# Shaping a nanobody against an alpha/beta fold hydrolase

Our target is an alpha/beta fold hydrolase from Burkholderiales, possibly one domain of a larger protein. The site we are looking at combines helices and loops, with a mixture of charged, polar and nonpolar side chains.

Here is the target: MPELMLIPGLNNTGDVFAGVVQALPVGVTAHCPSCPPLERVEAIADALLETAPERFFLAGFSFGGYVALAMLARVPQRVAGIALICSDSGADTPAQRERRRAARQRAADGEYEAMIEAQAGNAFHPASLARPDLLAARRRMVSDYGAERFIAHTEAVMQRPDRTGLLDGLRPTLFVAASDDAVFPPAGVQARAAAVPGAQYVCLPDAGHLLPMEQPRALADVLAAWVSARRG

And here is our starting nanobody: EVQLVESGGGLVQPGGSLTLSCAASGFTFSDYYMAWYRQAPGKKRELVAGIYGDVPIGYMDSVKGRFTISRDNAKNSVYLQMNSLRAEDTAVYYCAANEPGLEFGSYYWGQGTLVTVSS

Folding the sequences together gives this model.
Amino acid sequence: MPELMLIPGLNNTGDVFAGVVQALPVGVTAHCPSCPPLERVEAIADALLETAPERFFLAGFSFGGYVALAMLARVPQRVAGIALICSDSGADTPAQRERRRAARQRAADGEYEAMIEAQAGNAFHPASLARPDLLAARRRMVSDYGAERFIAHTEAVMQRPDRTGLLDGLRPTLFVAASDDAVFPPAGVQARAAAVPGAQYVCLPDAGHLLPMEQPRALADVLAAWVSARRG
Amino acid sequence: EVQLVESGGGLVQPGGSLTLSCAASGFTFSDYYMAWYRQAPGKKRELVAGIYGDVPIGYMDSVKGRFTISRDNAKNSVYLQMNSLRAEDTAVYYCAANEPGLEFGSYYWGQGTLVTVSS
Repeated sequence: MPELMLIPGLNNTGDVFAGVVQALPVGVTAHCPSCPPLERVEAIADALLETAPERFFLAGFSFGGYVALAMLARVPQRVAGIALICSDSGADTPAQRERRRAARQRAADGEYEAMIEAQAGNAFHPASLARPDLLAARRRMVSDYGAERFIAHTEAVMQRPDRTGLLDGLRPTLFVAASDDAVFPPAGVQARAAAVPGAQYVCLPDAGHLLPMEQPRALADVLAAWVSARRG
Repeated sequence: EVQLVESGGGLVQPGGSLTLSCAASGFTFSDYYMAWYRQAPGKKRELVAGIYGDVPIGYMDSVKGRFTISRDNAKNSVYLQMNSLRAEDTAVYYCAANEPGLEFGSYYWGQGTLVTVSS
């Protein structure tokens, strides 16, 4: 049975994938670890690898893509294929780092949950904003993730190197975008995918940045088809 | 300092057309996701259309086929061509800018331009 590791994004626990796991076929074994509050993506990668299967397909959502690339760098022989979901492979610009320092300070000042709540319109597709169960699940997840993790992971993001060079097309590679993602717009994801020989690109409709919560069945179908075709 | 200045709003009859413009300054315009939002009285602000690079990326369903978002990087401007206008399109329209890759960031917002569709 193929093993699939699903790495969550910033402001998310592994539960961001609960709907995806529920929709995956029985023949795919999913692992959804929460990222520990460590200040380097490499340290997070090492921690996740301690309990990872010997060989696995690796899918990173958003920030989880940065962690997934760090895992690929450390154990390339164990990674059967890599997927980036609403994510990128590059490093921060100086302007992005400045913005992250400001957000980290707001979290340190006790404003974490309010800051993330104010971004609901940017994080979700408009139709998802009319779903109170989804919004409640998001608030609970942000609370569980917590400010300590946000502060540590924000530092990890700022320090990460550009790992685009690891995407050489020599292993199965998948890029998934969401039609209404304002954080990683489809055009940027598609341009990255076009630069990787043999990579698949899929854009899923009716979803914003929080694709795994918004369209879990559609995402599960894409991942299952990708894993099944590649039998790693 | 980021500034977004909308223009082109006004009163128009049903079936008519308007072009909204947003002039941007204070950032590297070509690197930014640009969007138009609208807010009708008593309603939440909603995304109308977005654009990254030259690629439109998110028309709301009720405007597909009638509205077109575009940008001109040489003029640091983003546009919304609105055709076949309906009374339900009446709203204040806001230009927004966001640097991609910031999961917690805020949109930068303009002051808005009013569009009224009425006979």

Residues are numbered sequentially along each chain, without an antibody numbering scheme. All the structures and effects on binding here come from computer prediction, and none from laboratory measurement. We compare each candidate with the working design, meaning the best one so far. At the outset, the nanobody has no reliable placement on the target.

## L102H + Y108L

We begin in the binder's CDR3, its third binding loop, making a leucine polar and a tyrosine aliphatic. Neither old residue has contacts we can trust. This candidate is predicted to bind worse. It also lacks a reliable placement, so the structure offers no explanation, and we keep the starting sequence.

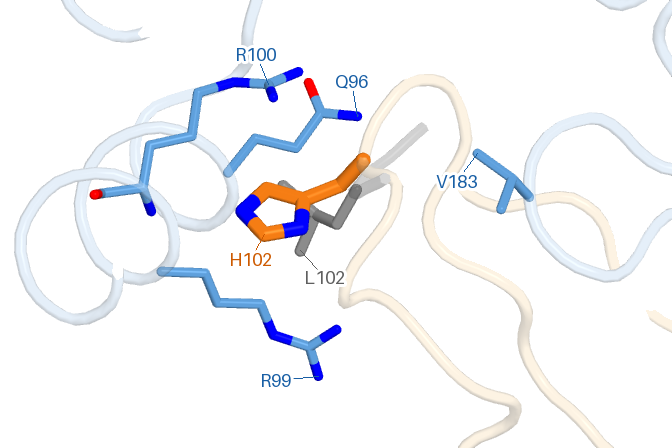
L102H is shown with the old side chain in gray, the new one in orange, and target residues Q96, R99, R100 and V183 in blue. In every panel, a dashed line is a polar contact in that particular model; the text follows the consensus of the predictions, so the two can differ.

## G58N + G105D

Now two binder glycines, again without dependable contacts, acquire side chains: an amide in CDR2 and an acid in CDR3. The modelled interaction gets stronger, and this becomes the working design.

N58 hydrogen-bonds to the target's D180 and rests against it, while D105 only brushes the target's M115, A118, Q119 and N122. Replacing glycines may steady the loops, but we cannot credit either edit alone.

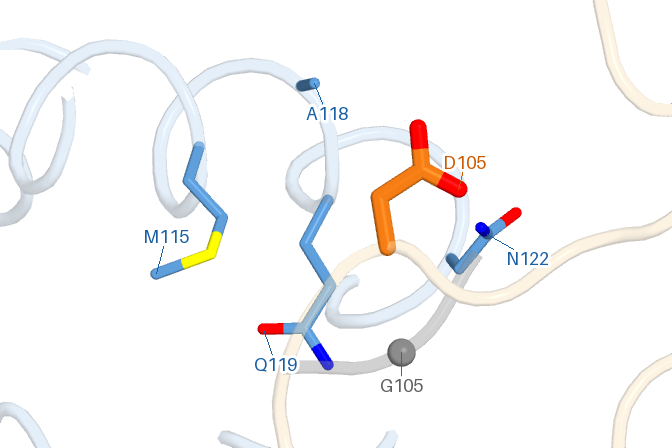
G105D appears beside target residues M115, A118, Q119 and N122.

## P100Q + L102Q

In CDR3, P100 lies against the target's P185 and makes a backbone hydrogen bond to its Q96. The binder's L102 nestles against target Q96, R99 and R100. Turning both into glutamine is predicted to impair binding severely. The placement becomes uncertain, plausibly because flexible polar residues replace a rigid ring and a nonpolar surface.

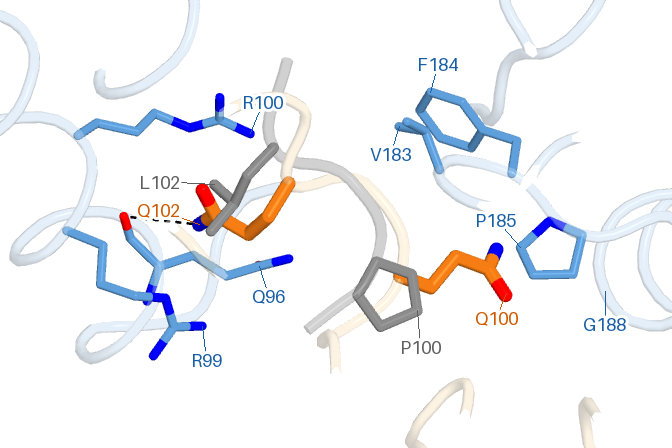
P100Q + L102Q is shown among target residues including Q96, R99, R100 and P185.

## I57N + F104Y

The binder's I57, in CDR2, touches target P185, and its F104, in CDR3, leans on target R99, R100 and A103. Both edits add polarity, and together they are predicted to diminish binding. We get no trustworthy new contacts, though these positions may prefer nonpolar side chains.

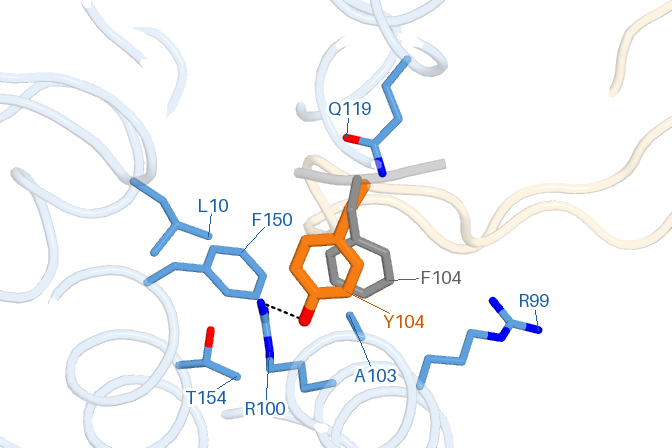
F104Y is drawn with target residues including R99, R100, A103 and F150.

## E103V + Y107T

E103 in CDR3 hydrogen-bonds to the target's S62, H209 and L10 backbone, and through its own backbone to target N11 and Q119. The binder's Y107 rests on target N122. Shortening both is predicted to be harmful. No clear pose emerges, perhaps in part because valine cannot replace glutamate's side-chain hydrogen bonds.

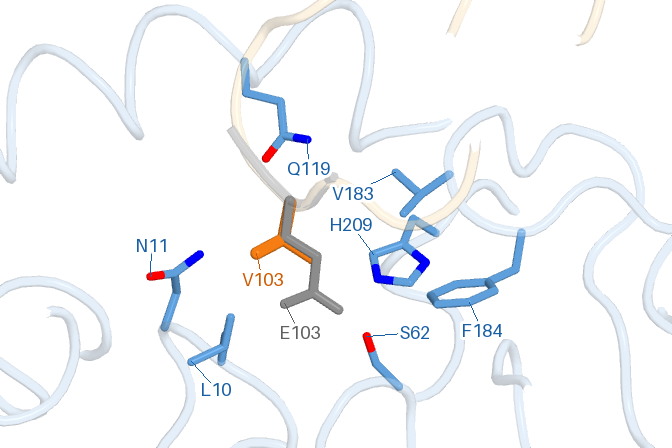
E103V is shown with target neighbors including L10, S62, Q119 and H209.

## Y59W + F104W

What about larger rings? Y59 in CDR2 has no consistent target partner, while F104 sits against the helix carrying target R99, R100 and A103. With tryptophan at both positions, the nanobody is predicted to bind much worse. It loses its defined placement, and crowding at that helix is one possible cause.

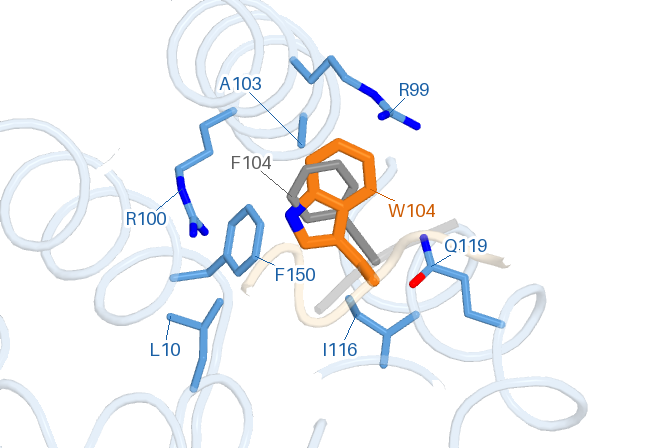
F104W appears among target residues including R99, R100, A103 and F150.

## F104D + S106Y

Here the same helix-facing phenylalanine becomes an acid. Nearby S106, whose backbone hydrogen-bonds to target R99, becomes tyrosine. The modelled interaction gets weaker, with no reliable pose. You might expect aspartate to suit the target's arginines, but their long side chains also offer nonpolar surface, which a ring probably uses better.

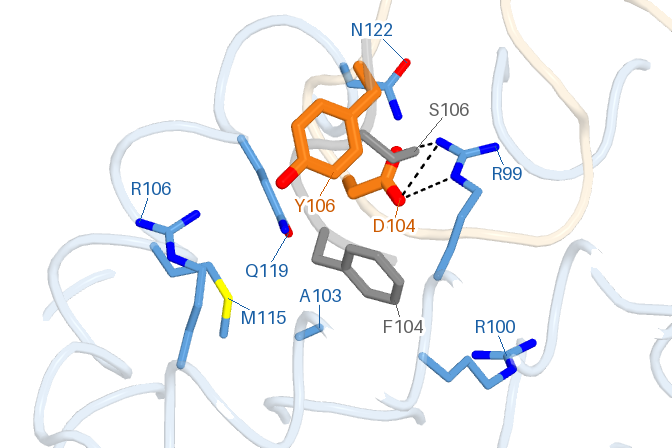
F104D + S106Y is drawn with target residues including R99, R100, R106 and N122.

## I57V + N58D

Back in CDR2, we trim I57, which touches target P185, and put a charge on N58, the partner of target D180. These modest chemical changes are predicted to diminish binding sharply. The new contacts are uncertain, but repulsion between the two aspartates is a reasonable guess, possibly compounded by lost packing.

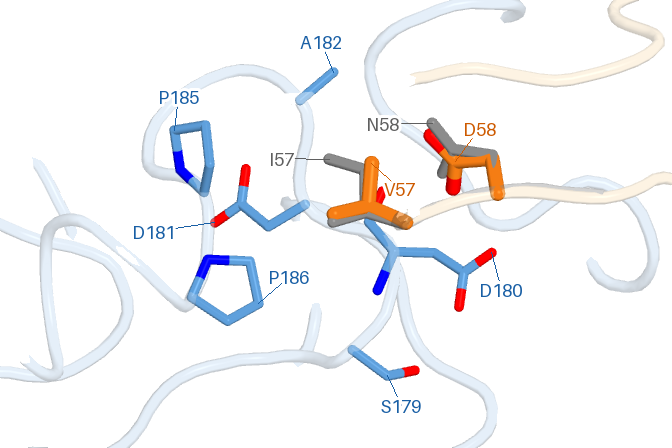
I57V + N58D is laid onto the earlier design's pose, near target residues including D180, A182 and P185.

## Y33R + D105A

Y33 in CDR1 rests on target A182, and D105 grazes the target around M115 and Q119. With arginine and alanine in their places, the candidate is predicted to bind worse.

R33 now touches target P185, and the backbones of the binder's A105 and F104 bond to target N122 and Q119, respectively. However, the binder's E103 loses its backbone bonds to target N11 and Q119, and its E99 leaves target Q96. Those losses may outweigh the gains.

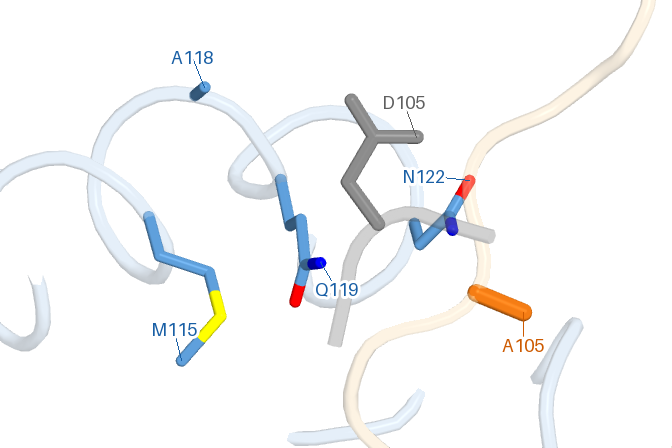
D105A is shown beside target residues M115, A118, Q119 and N122.

## N58Y + S106E

The binder's N58 bonds to target D180, and its S106 backbone to target R99. Putting a ring at the first and an acid at the second is predicted to be very harmful. Tyrosine may be too bulky beside D180, but without a dependable pose we cannot assign the blame.

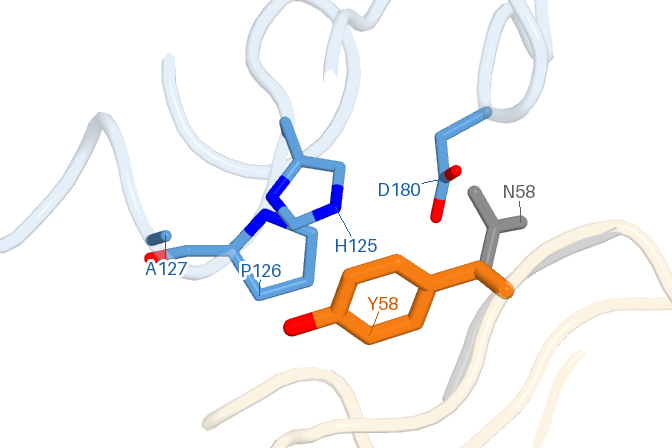
N58Y is laid onto the earlier design's pose, with target residues H125, P126, A127 and D180.

## D105S + S106P

Next come two CDR3 neighbors: D105, in light contact with the target, and S106, with its backbone bond to target R99. Serine and proline here are predicted to impair binding.

S105 just grazes target Q119, and P106 has no steady partner. The binder's V55 gains contact with target A187, but its Y37, E103 and F104 lose links to target N122, N11 and R99, respectively. The pair seems to shift the loop, and we cannot separate their effects.

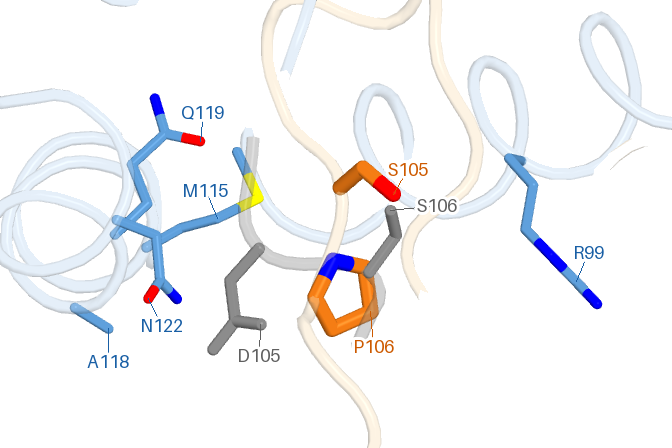
D105S + S106P appears with target residues R99, M115, A118, Q119 and N122.

## N58G + N98D

Our working design is still G58N + G105D. This candidate returns N58, the partner of target D180, to glycine, and makes N98 acidic, a CDR3 residue with no consistent contact. The pair is predicted to boost binding, and we carry both edits forward.

G58 bonds to target D180 through its backbone, so the amide appears dispensable. D98 hydrogen-bonds to target N122, which the binder's Y37 releases. The binder's I57 and F104 also gain packing against target A182 and F150, respectively. The new acid may help seat CDR3, though it is not tested alone.

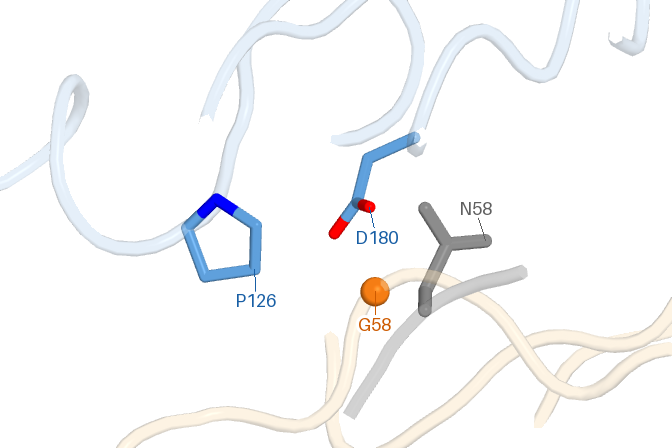
N58G is drawn beside target residues P126 and D180.

## Y33W + D105L

In this working design, Y33 still touches target A182. D105 now forms a salt bridge with target R106, shares a backbone hydrogen bond with target M115, and lies against M115 and A118. With tryptophan and leucine, the modelled interaction gets far weaker. No reliable pose remains, and losing the charge pairing is a plausible contributor.

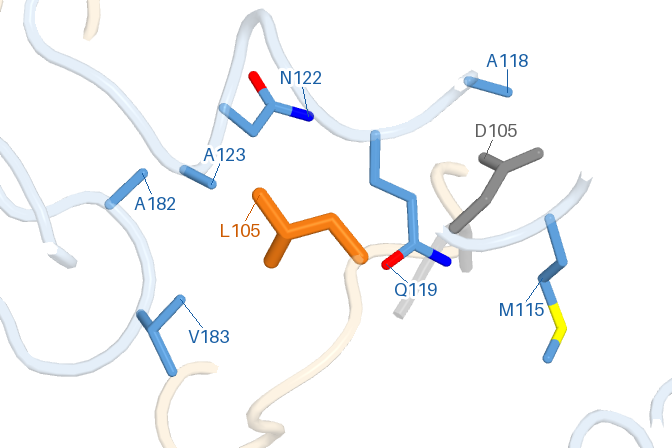
D105L is shown among target residues including M115, A118, Q119 and N122.

## P100L + Y108S

Within CDR3, P100 contacts target Q96 and P185, while Y108 lies against target R99. Removing both rings is predicted to impair binding greatly, and the placement becomes unclear. Since leucine is nonpolar too, proline's backbone constraint may be what counts, although the lost tyrosine could also matter.

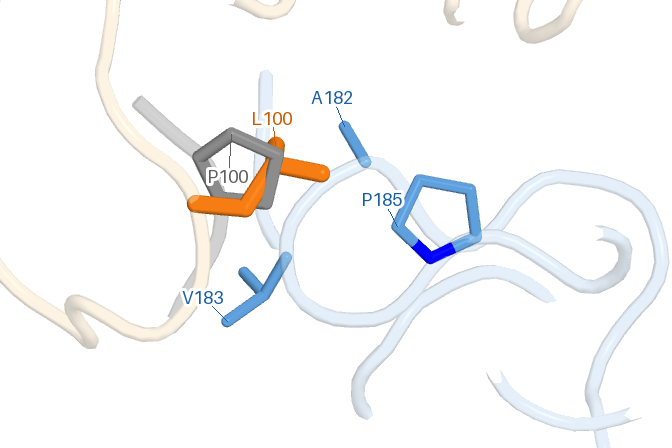
P100L appears beside target residues A182, V183 and P185.

## E103M + S106Y

The binder's E103 currently contacts target L10, N11 and S62, and its S106 retains the backbone bond to target R99. With methionine and tyrosine, it is predicted to bind far worse. We have no trustworthy new contacts. Methionine roughly preserves glutamate's reach, hinting that the acid matters, but tyrosine's bulk is another suspect.

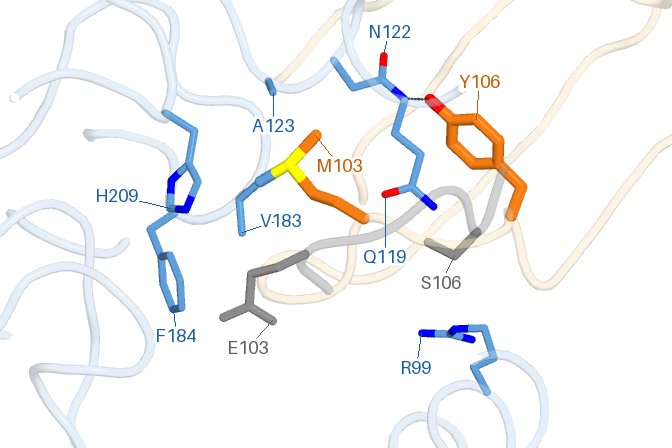
E103M + S106Y is drawn with target residues including R99, N122, V183 and H209.

## G101H + F104Y

G101 in CDR3 uses its backbone to bond with target R100 and V183. F104 sits among target R99, R100, A103, M115 and F150. Enlarging both is predicted to diminish binding substantially.

H101 keeps those backbone bonds and adds contact with target D88 and F184, while Y104 touches target L10, R100, A103 and F150. Yet the binder's I57, P100 and L102 lose links to target A182, P185 and Q119, respectively. The added bulk may displace its neighbors.

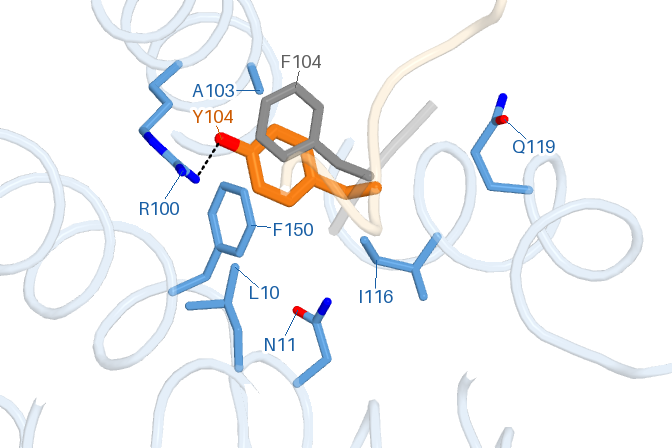
F104Y is shown with target residues including L10, R100, A103 and F150.

## Y33L + S106P

The binder's Y33, against target A182, becomes leucine, and its S106, bonded to target R99, becomes proline. This combination is predicted to improve binding, so we keep it.

L33 preserves the A182 contact, and P106 only skims target R99 and N122. The binder's D105 backbone and Y107 now engage that arginine, while its E103 trades packing on target L10 for V183. Some contacts with target Q96 and Q119 disappear. Proline was in a losing pair with D105S, so its effect may depend on context, or leucine may supply the gain.

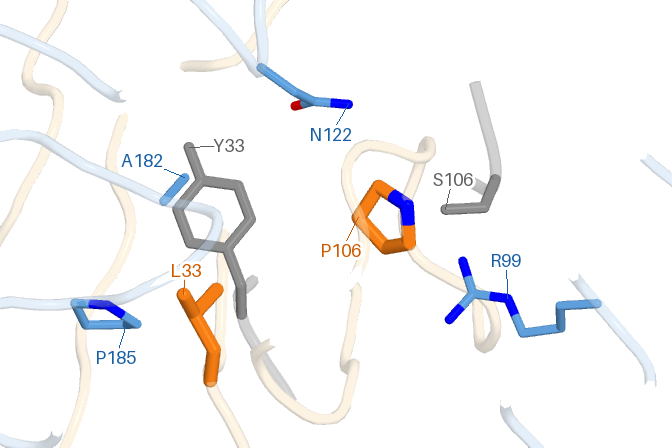
Y33L + S106P appears with target residues R99, N122, A182 and P185.

## Y33L + N98D + G105D + S106P

That candidate is our best overall, carrying these four edits, with position 58 back at glycine. It is predicted to bind far better than the start, with moderate confidence in the modelled interface.

Here is its sequence: EVQLVESGGGLVQPGGSLTLSCAASGFTFSDYLMAWYRQAPGKKRELVAGIYGDVPIGYMDSVKGRFTISRDNAKNSVYLQMNSLRAEDTAVYYCAADEPGLEFDPYYWGQGTLVTVSS

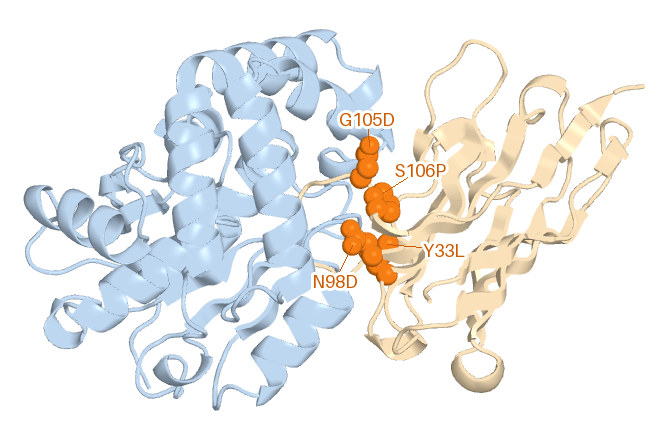
The whole final complex shows the target in pale blue, the binder in pale orange, and side chains that differ from the start as orange spheres.

So what does this target want? The predictions favor an interface carried mainly by CDR3. At its center, rigid P100 and tiny G101 fit against the target's V183 to P185 stretch, while nonpolar L102 and F104 cover the helix bearing target R99 and R100.

Around that center, they favor acids. The binder's D98 forms a salt bridge with target R99, its E103 forms one with target R138, and its D105 hydrogen-bonds to target N122, as does framework Y37. Support comes from the binder's nonpolar L33 and I57 on target A182, its Y52 and V55 on target A187, and its G58 backbone at target D180. Proline can be accommodated at binder position 106.

Because the edits come in pairs, the warnings are tentative. On the binder, the predictions favor avoiding extra bulk at 101 and 104, polar replacements at 57, 102 and 104, and an acid or large ring at 58, while keeping the proline at 100 and the acids at 103 and 105.